The target is a carrier domain-containing protein from Actinomycetes, possibly just one domain of it, and the binder is a nanobody.

Target sequence: MSAPQESARDLVATLTAKHLNLGQRELRPDEDLWNLGMTSLTCMGLMLEIEDALDVELPADRLNAETFASVNGIVAAVESVRQGVHGEETPART

Starting nanobody: DVQLVESGGGLVQPGGSLRLSCAASGRFVSGQNYGWFRQAPGKEREFVVAIGANGRTDDAVSLEGRFTISRDNAKNTVYLQINSLRPEDTAVYYCASDFLFGPPPAKREGLGLYWGQGTLVTVSS

Backbone model:
């Protein structure tokens, strides 16, 4: 079980650095992403790419600035869904 | 306030290419970040590409570099070049723009973005 979590964390970190245009700079897990240049557009694109890559839908109550403030926050939201805490979110609302 | 109007969609064959345009107008448009998203029937909206006010770009890894964004600040227009089109690229393509001073993201459908009406791209043999 820990290997899938580590793989998801690596993917989240990679996509986050990509969307923030950080190049090869490594992100610390608790680094504040909004201070690194996250915007609403960047956050939307990152969220959707993570969801597509991991085949999950993040819960609506996690789609907020606090969740996307760090890699740790994003991973926690992803893991809450992958461990069966939430069911699927329907696309009918979008 | 920004208004976005997409154009350039249509019917293309697999392997073809298409260029979409997004004309931005309104009170303040030159300092915005822009992105293209798409939504296939019955699916969730997907990220395609984005371009910052500084000209830096980012594209979705799953699209394998087939989608290129560019901007012409003099015309306040953003372009999406789509190459090597595949049937799974069939979707409505939406242009989006960031709030310069908008709220942080709150909900999937209400992330504080300006959206265009969309333009349909159909890829069929």

Numbering runs sequentially along each chain, not by an antibody scheme. The site on the target is mostly helical, with a hydrophobic middle formed by L41, M44 and L48 beside the polar T39 and S40. Around it lie K18, H19 and N21, the acidic E49, E51, D52 and E57, and a patch comprising C43, F68 and the loop from L63 to A65.

All structures here are predictions, and every judgment about binding is drawn from them, not from experiment. Each round makes substitutions in the reference, the best design so far, beginning with the starting nanobody.

## Round 1: Y34R and D98G

Combining Y34R in CDR1 with D98G in CDR3 gives a much poorer predicted binder. In the reference, Y34 only grazes the target's L41, whereas D98 rests against it and hydrogen-bonds to target T39 and the backbone of S40 and L41. The variant cannot be placed reliably. Glycine has no side chain to make those bonds, a plausible cause, though the two effects are not separated.

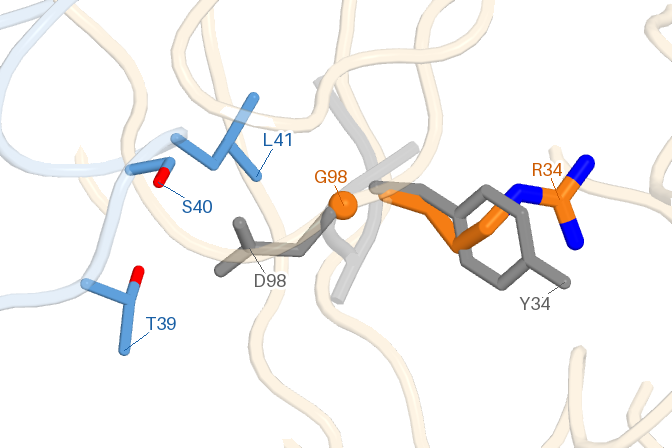
D98G and Y34R overlaid on the reference pose by target T39, S40 and L41, with old side chains gray, new ones orange and target residues blue. Each close-up shows one of several predicted models, with close polar atoms joined by dashes; only those that persist from model to model count as bonds in the text.

## Round 2: L113F

The CDR3 substitution L113F ranks far lower than the reference. Leucine sits against the target's S40, L41 and M44, and with phenylalanine no dependable complex emerges. Both are hydrophobic, so the ring's size or flat shape is probably the difficulty.

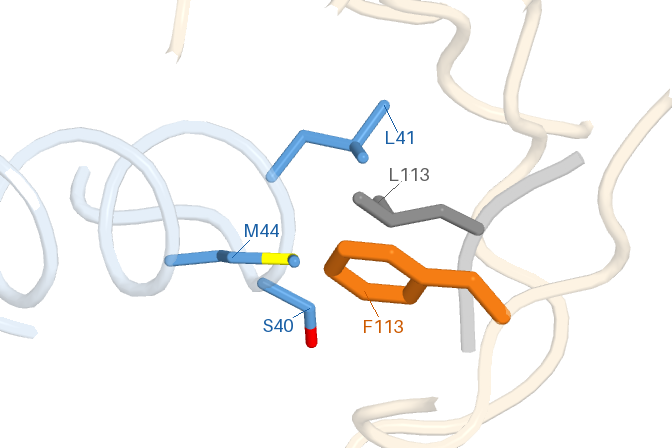
L113F beside target S40, L41 and M44.

## Round 3: R56G and R108Y

With R56G in CDR2 and R108Y in CDR3, the design ranks much lower. Binder R56 lies against target N21, while binder R108 forms a salt bridge with target E51 and contacts L63. Without these arginines the pose is uncertain, and this round alone cannot say which loss matters.

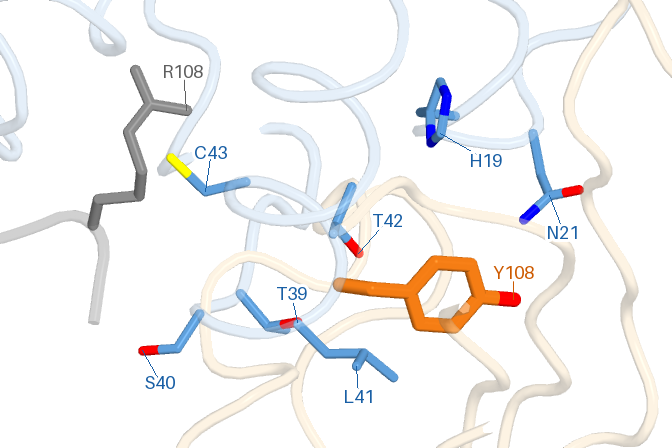
R108Y overlaid on the reference pose, with target H19, N21 and T39 through C43.

## Round 4: R108Y

R108Y by itself makes a far poorer predicted binder, again with no trustworthy placement. It is therefore enough to account for the previous drop. Tyrosine offers a hydrophobic surface but no positive charge, which suggests that the salt bridge to target E51 is important.

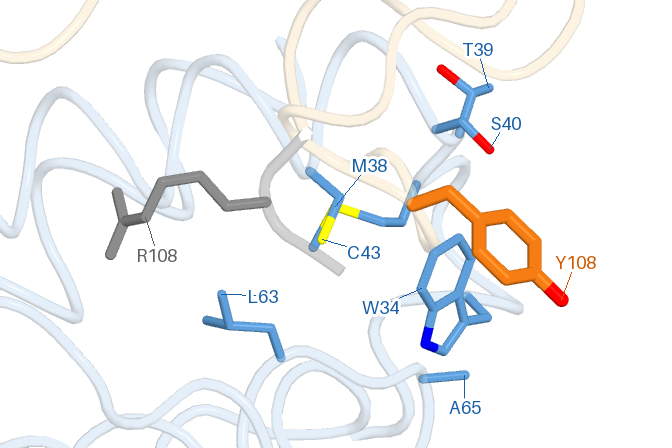
R108Y on the reference pose, with target residues including W34, C43, L63 and A65.

## Round 5: D98G and R108Y

Pairing D98G with R108Y puts the design far below the reference. This removes the side chains that bond to the target's T39 region and E51, and the binding mode is unresolved. Because R108Y is so costly alone, the result says little about D98G.

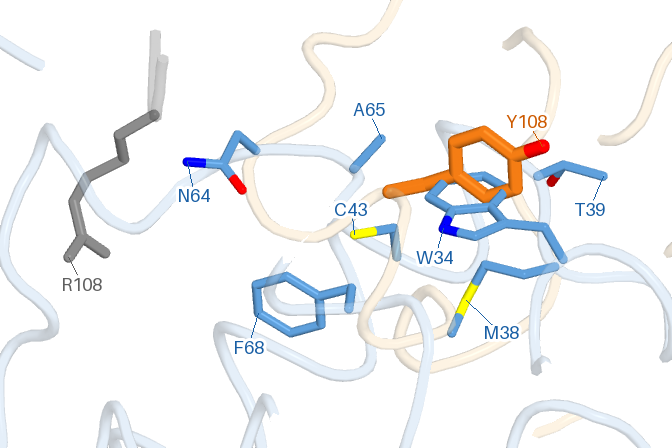
R108Y on the reference pose, with target residues including W34, C43, N64 and F68.

## Round 6: R56G and A106L

R56G together with A106L in CDR3 yields a better predicted binder. Alanine only brushes the target's L63, but the longer leucine settles against C43, N64 and A65. Glycine at binder position 56 gives up most of the contact with target N21. Added hydrophobic packing seems the likelier source of the gain, although A106L is not tested alone. Both substitutions enter the reference.

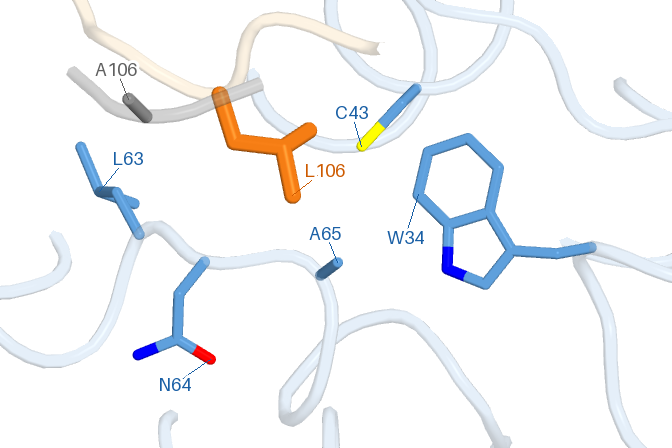
A106L among target W34, C43, L63, N64 and A65.

## Round 7: D98L

Against the new reference, D98L ranks far lower. Aspartate here hydrogen-bonds to target T39 and the L41 backbone, and the leucine variant has no reliable pose. Leucine is similar in size but nonpolar, so filling the space is apparently not enough.

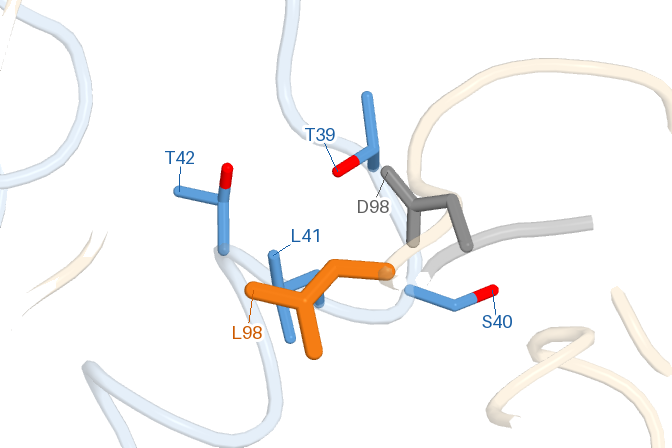
D98L overlaid on the reference pose near target T39 through T42.

## Round 8: P104G and R108S

The CDR3 pair P104G and R108S produces a much poorer predicted binder. In the reference, R108 now forms salt bridges with target E51 and E57, hydrogen-bonds to the L58 backbone and leans on L63. Binder P104 merely skims target S40. The variant's placement is uncertain: serine is short and uncharged, and exchanging proline for glycine may also loosen the loop.

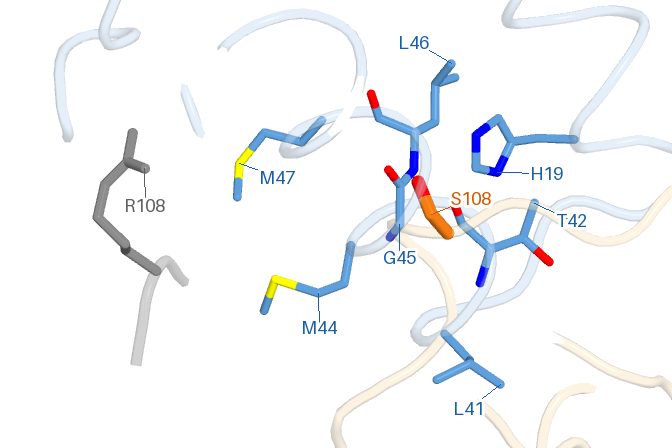
R108S on the reference pose, with target residues including H19, L41, M44 and M47.

## Round 9: D98P and L106Q

A design carrying D98P and L106Q ranks much lower and cannot be positioned with confidence. Proline cannot reproduce aspartate's hydrogen bonds around target T39, and glutamine brings a polar amide to where leucine meets target C43, N64 and A65. Either change could be responsible.

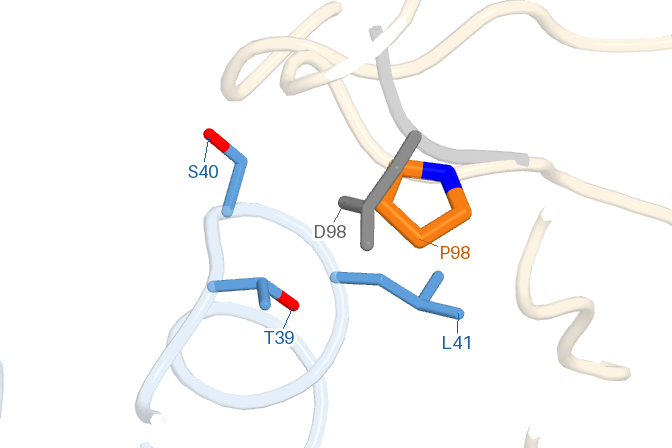
D98P overlaid on the reference pose by target T39, S40 and L41.

## Round 10: T57Y and G110Y

Introducing T57Y in CDR2 and G110Y in CDR3 results in a far poorer predicted binder. The original residues make only glancing contact, binder T57 with target N21 and binder G110 with target M44. No dependable pose shows where the tyrosines go. They may crowd the interface or distort a loop, but the contacts do not settle it.

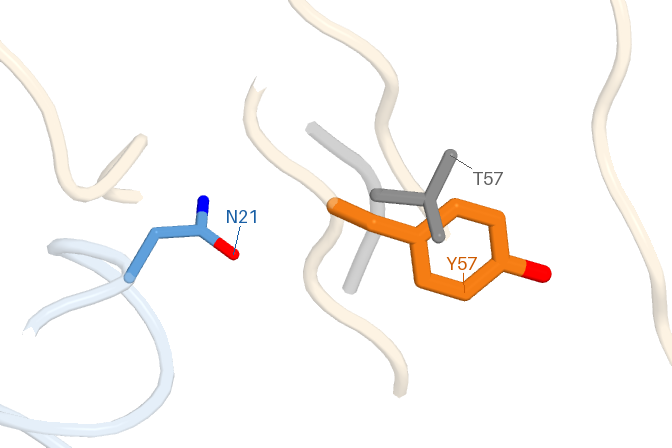
T57Y on the reference pose near target N21.

## Round 11: T57S and D58L

The neighboring CDR2 substitutions T57S and D58L rank far lower. Binder D58 has a salt bridge to target K18 and a hydrogen bond to H19, whereas leucine simply rests against H19. Serine loses threonine's faint contact with target N21. Binder P103 and P104 gain packing against target W34 and S40 respectively, seemingly too little to offset the lost polar bonds.

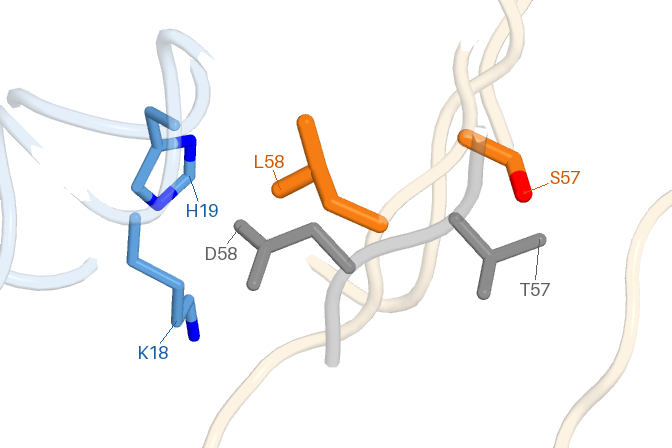
D58L and T57S with target K18 and H19.

## Round 12: F28I and F101L

With F28I in CDR1 and F101L in CDR3, the design ranks higher. Binder position 28 has no consistent target contact before or after, and position 101 gains only a light touch on target T39. Elsewhere, binder P104 now presses against target S40. The loops may sit more favorably, but direct contacts explain little. Both substitutions are carried forward.

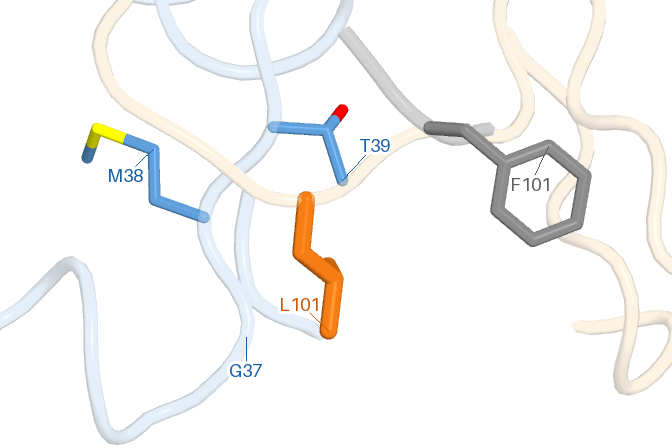
F101L near target G37, M38 and T39, with the previous binder overlaid on the new pose.

## Round 13: D98F and G102I

D98F with G102I, both in CDR3, is a much poorer predicted binder. Phenylalanine removes the carboxylate that bonds to target T39 and the L41 backbone, while isoleucine adds bulk where glycine just reaches target W34. The resulting complex is too uncertain to interpret, and both changes may contribute.

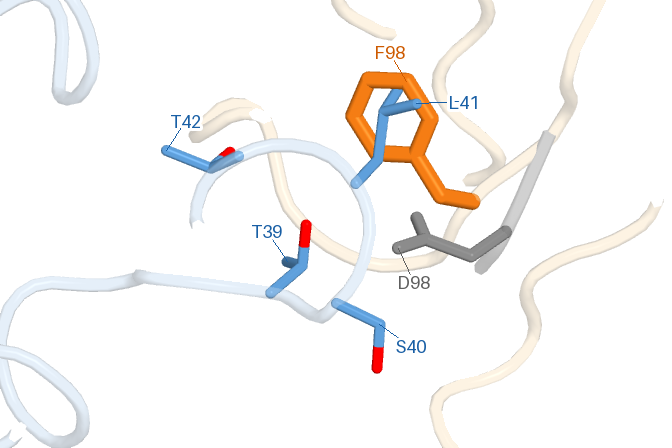
D98F overlaid on the reference pose beside target T39 through T42.

## Round 14: G112Q

The single CDR3 substitution G112Q gives a better predicted binder and joins the reference. Glycine lightly touches the target's S40, and glutamine brushes both S40 and M44. The gain belongs to this substitution, but such faint contacts leave its cause unclear. Glutamine may cover a little more of the target's surface.

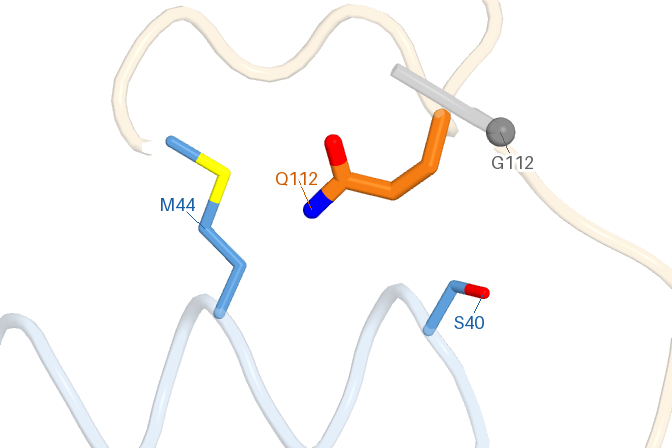
G112Q beside target S40 and M44.

## Round 15: D58E

D58E ranks far below the reference. Glutamate keeps the salt bridge with target K18 and the packing against K18 and H19, but the hydrogen bond to H19 disappears. It also avoids aspartate's closeness to the like-charged target E49, with no net benefit. The leucine in round 11 lacks the same hydrogen bond, suggesting that this position depends on aspartate's exact reach and that charge alone is insufficient.

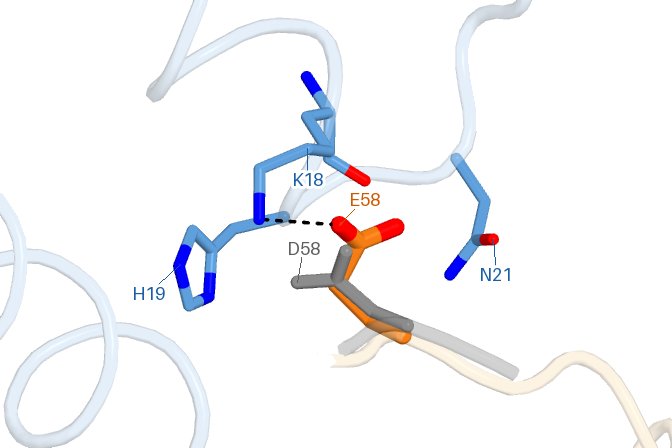
D58E with target K18, H19 and N21.

## Round 16: L113R

L113R makes the nanobody a far poorer predicted binder. Leucine's fit against target S40, L41 and M44 gives way to an unresolved pose. Burying a long, charged side chain on this mostly nonpolar surface is likely costly. Together with L113F, this points to a preference for a moderately sized aliphatic residue.

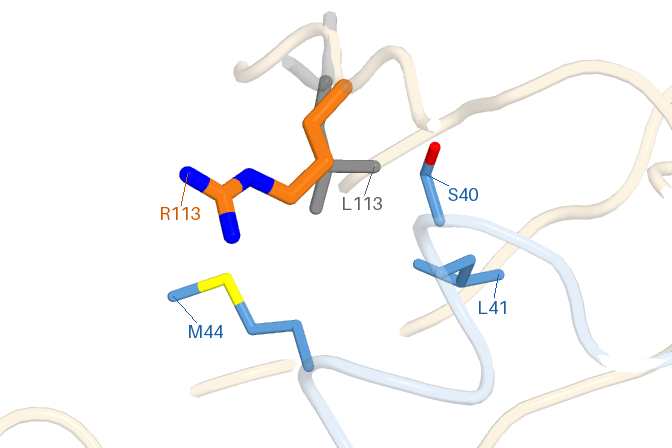
L113R on the reference pose by target S40, L41 and M44.

## Round 17: G35Y

The design with G35Y in CDR1 ranks much lower. Glycine makes marginal contact with target L41, and the tyrosine variant has no convincing placement. There may be no room for a ring, since a faint contact need not mean an empty pocket.

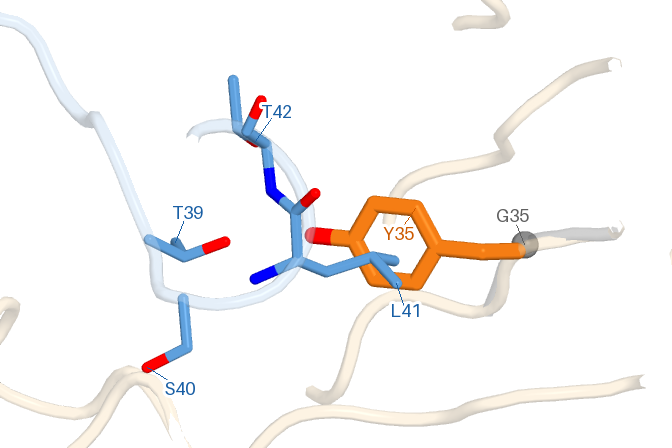
G35Y overlaid on the reference pose near target T39 through T42.

## Round 18: D98N

D98N is a poorer predicted binder, though the drop is smaller than for the other variants altering this position. Asparagine lies against target T39 and L41 but loses the hydrogen bonds to T39 and the S40 and L41 backbone. Binder Q112 gains packing and a backbone hydrogen bond with target S40. Keeping aspartate's shape may preserve the fit, while its carboxylate appears better suited to accepting bonds from this stretch.

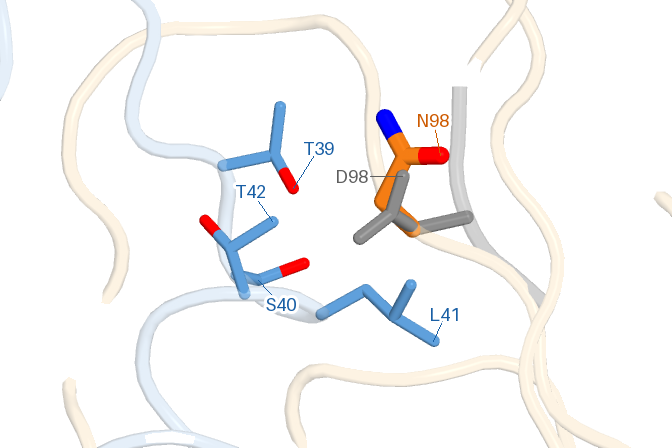
D98N with target T39, S40, L41 and T42.

## Round 19: T57S

On its own, T57S ranks lower. The slight contact with target N21 vanishes, and the surroundings shift. Binder F37, F47 and D58 lose packing with target L41, E49 and K18, respectively. In exchange, binder D58 and S62 gain backbone hydrogen bonds to target N21 and K18, and binder V61 meets target H19. Threonine may help hold CDR2 in position. The larger drop in round 11 suggests an added cost from D58L, although the references differ.

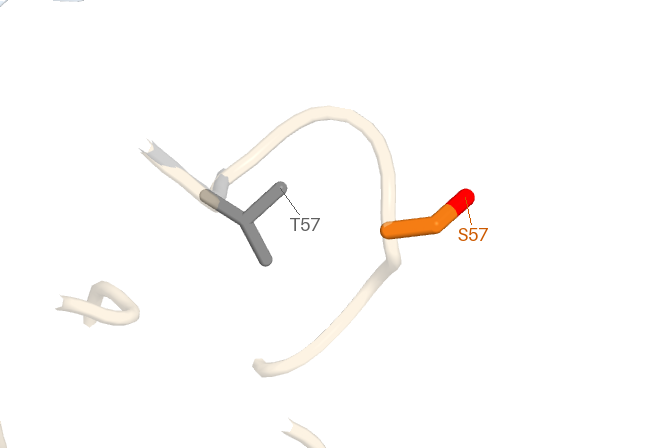
T57S with the previous binder overlaid on the new pose and no target residue close enough to draw.

## What the predictions favor

The best design is the reference from round 14, which carries F28I, R56G, F101L, A106L and G112Q. It is a far better predicted binder than the starting nanobody, and its interface is modelled with confidence.

Final nanobody: DVQLVESGGGLVQPGGSLRLSCAASGRIVSGQNYGWFRQAPGKEREFVVAIGANGGTDDAVSLEGRFTISRDNAKNTVYLQINSLRPEDTAVYYCASDFLLGPPPLKREGLQLYWGQGTLVTVSS

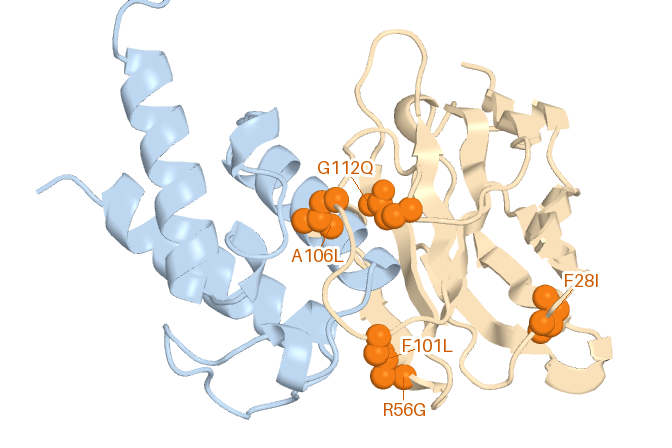
The final complex, with the target pale blue, the binder pale orange and side chains that differ from the start as orange spheres.

The predictions favor a binder that surrounds a hydrophobic center with precisely placed charges. Aspartate at binder position 98 bonds to target T39 and the adjacent backbone, aspartate at 58 engages target K18 and H19, and arginine at 108 reaches target E51 and E57.

Among the nonpolar contacts, leucine at binder position 113 suits target L41 and M44, and leucine at 106 ends up against target C43, L63, N64 and F68. The binder's framework residues F37, F47 and W115 cover more of the helical face, and its P103 and P104 meet target W34, though none of these five is varied alone.

The modelled gains leave the three charged anchors intact and come from changes around them. The predictions argue against even conservative replacements of D58, D98 or T57, against removing the charge at 108, and against an aromatic or charged residue at 113. They also disfavor tyrosine at 35, and at 57 and 110 together.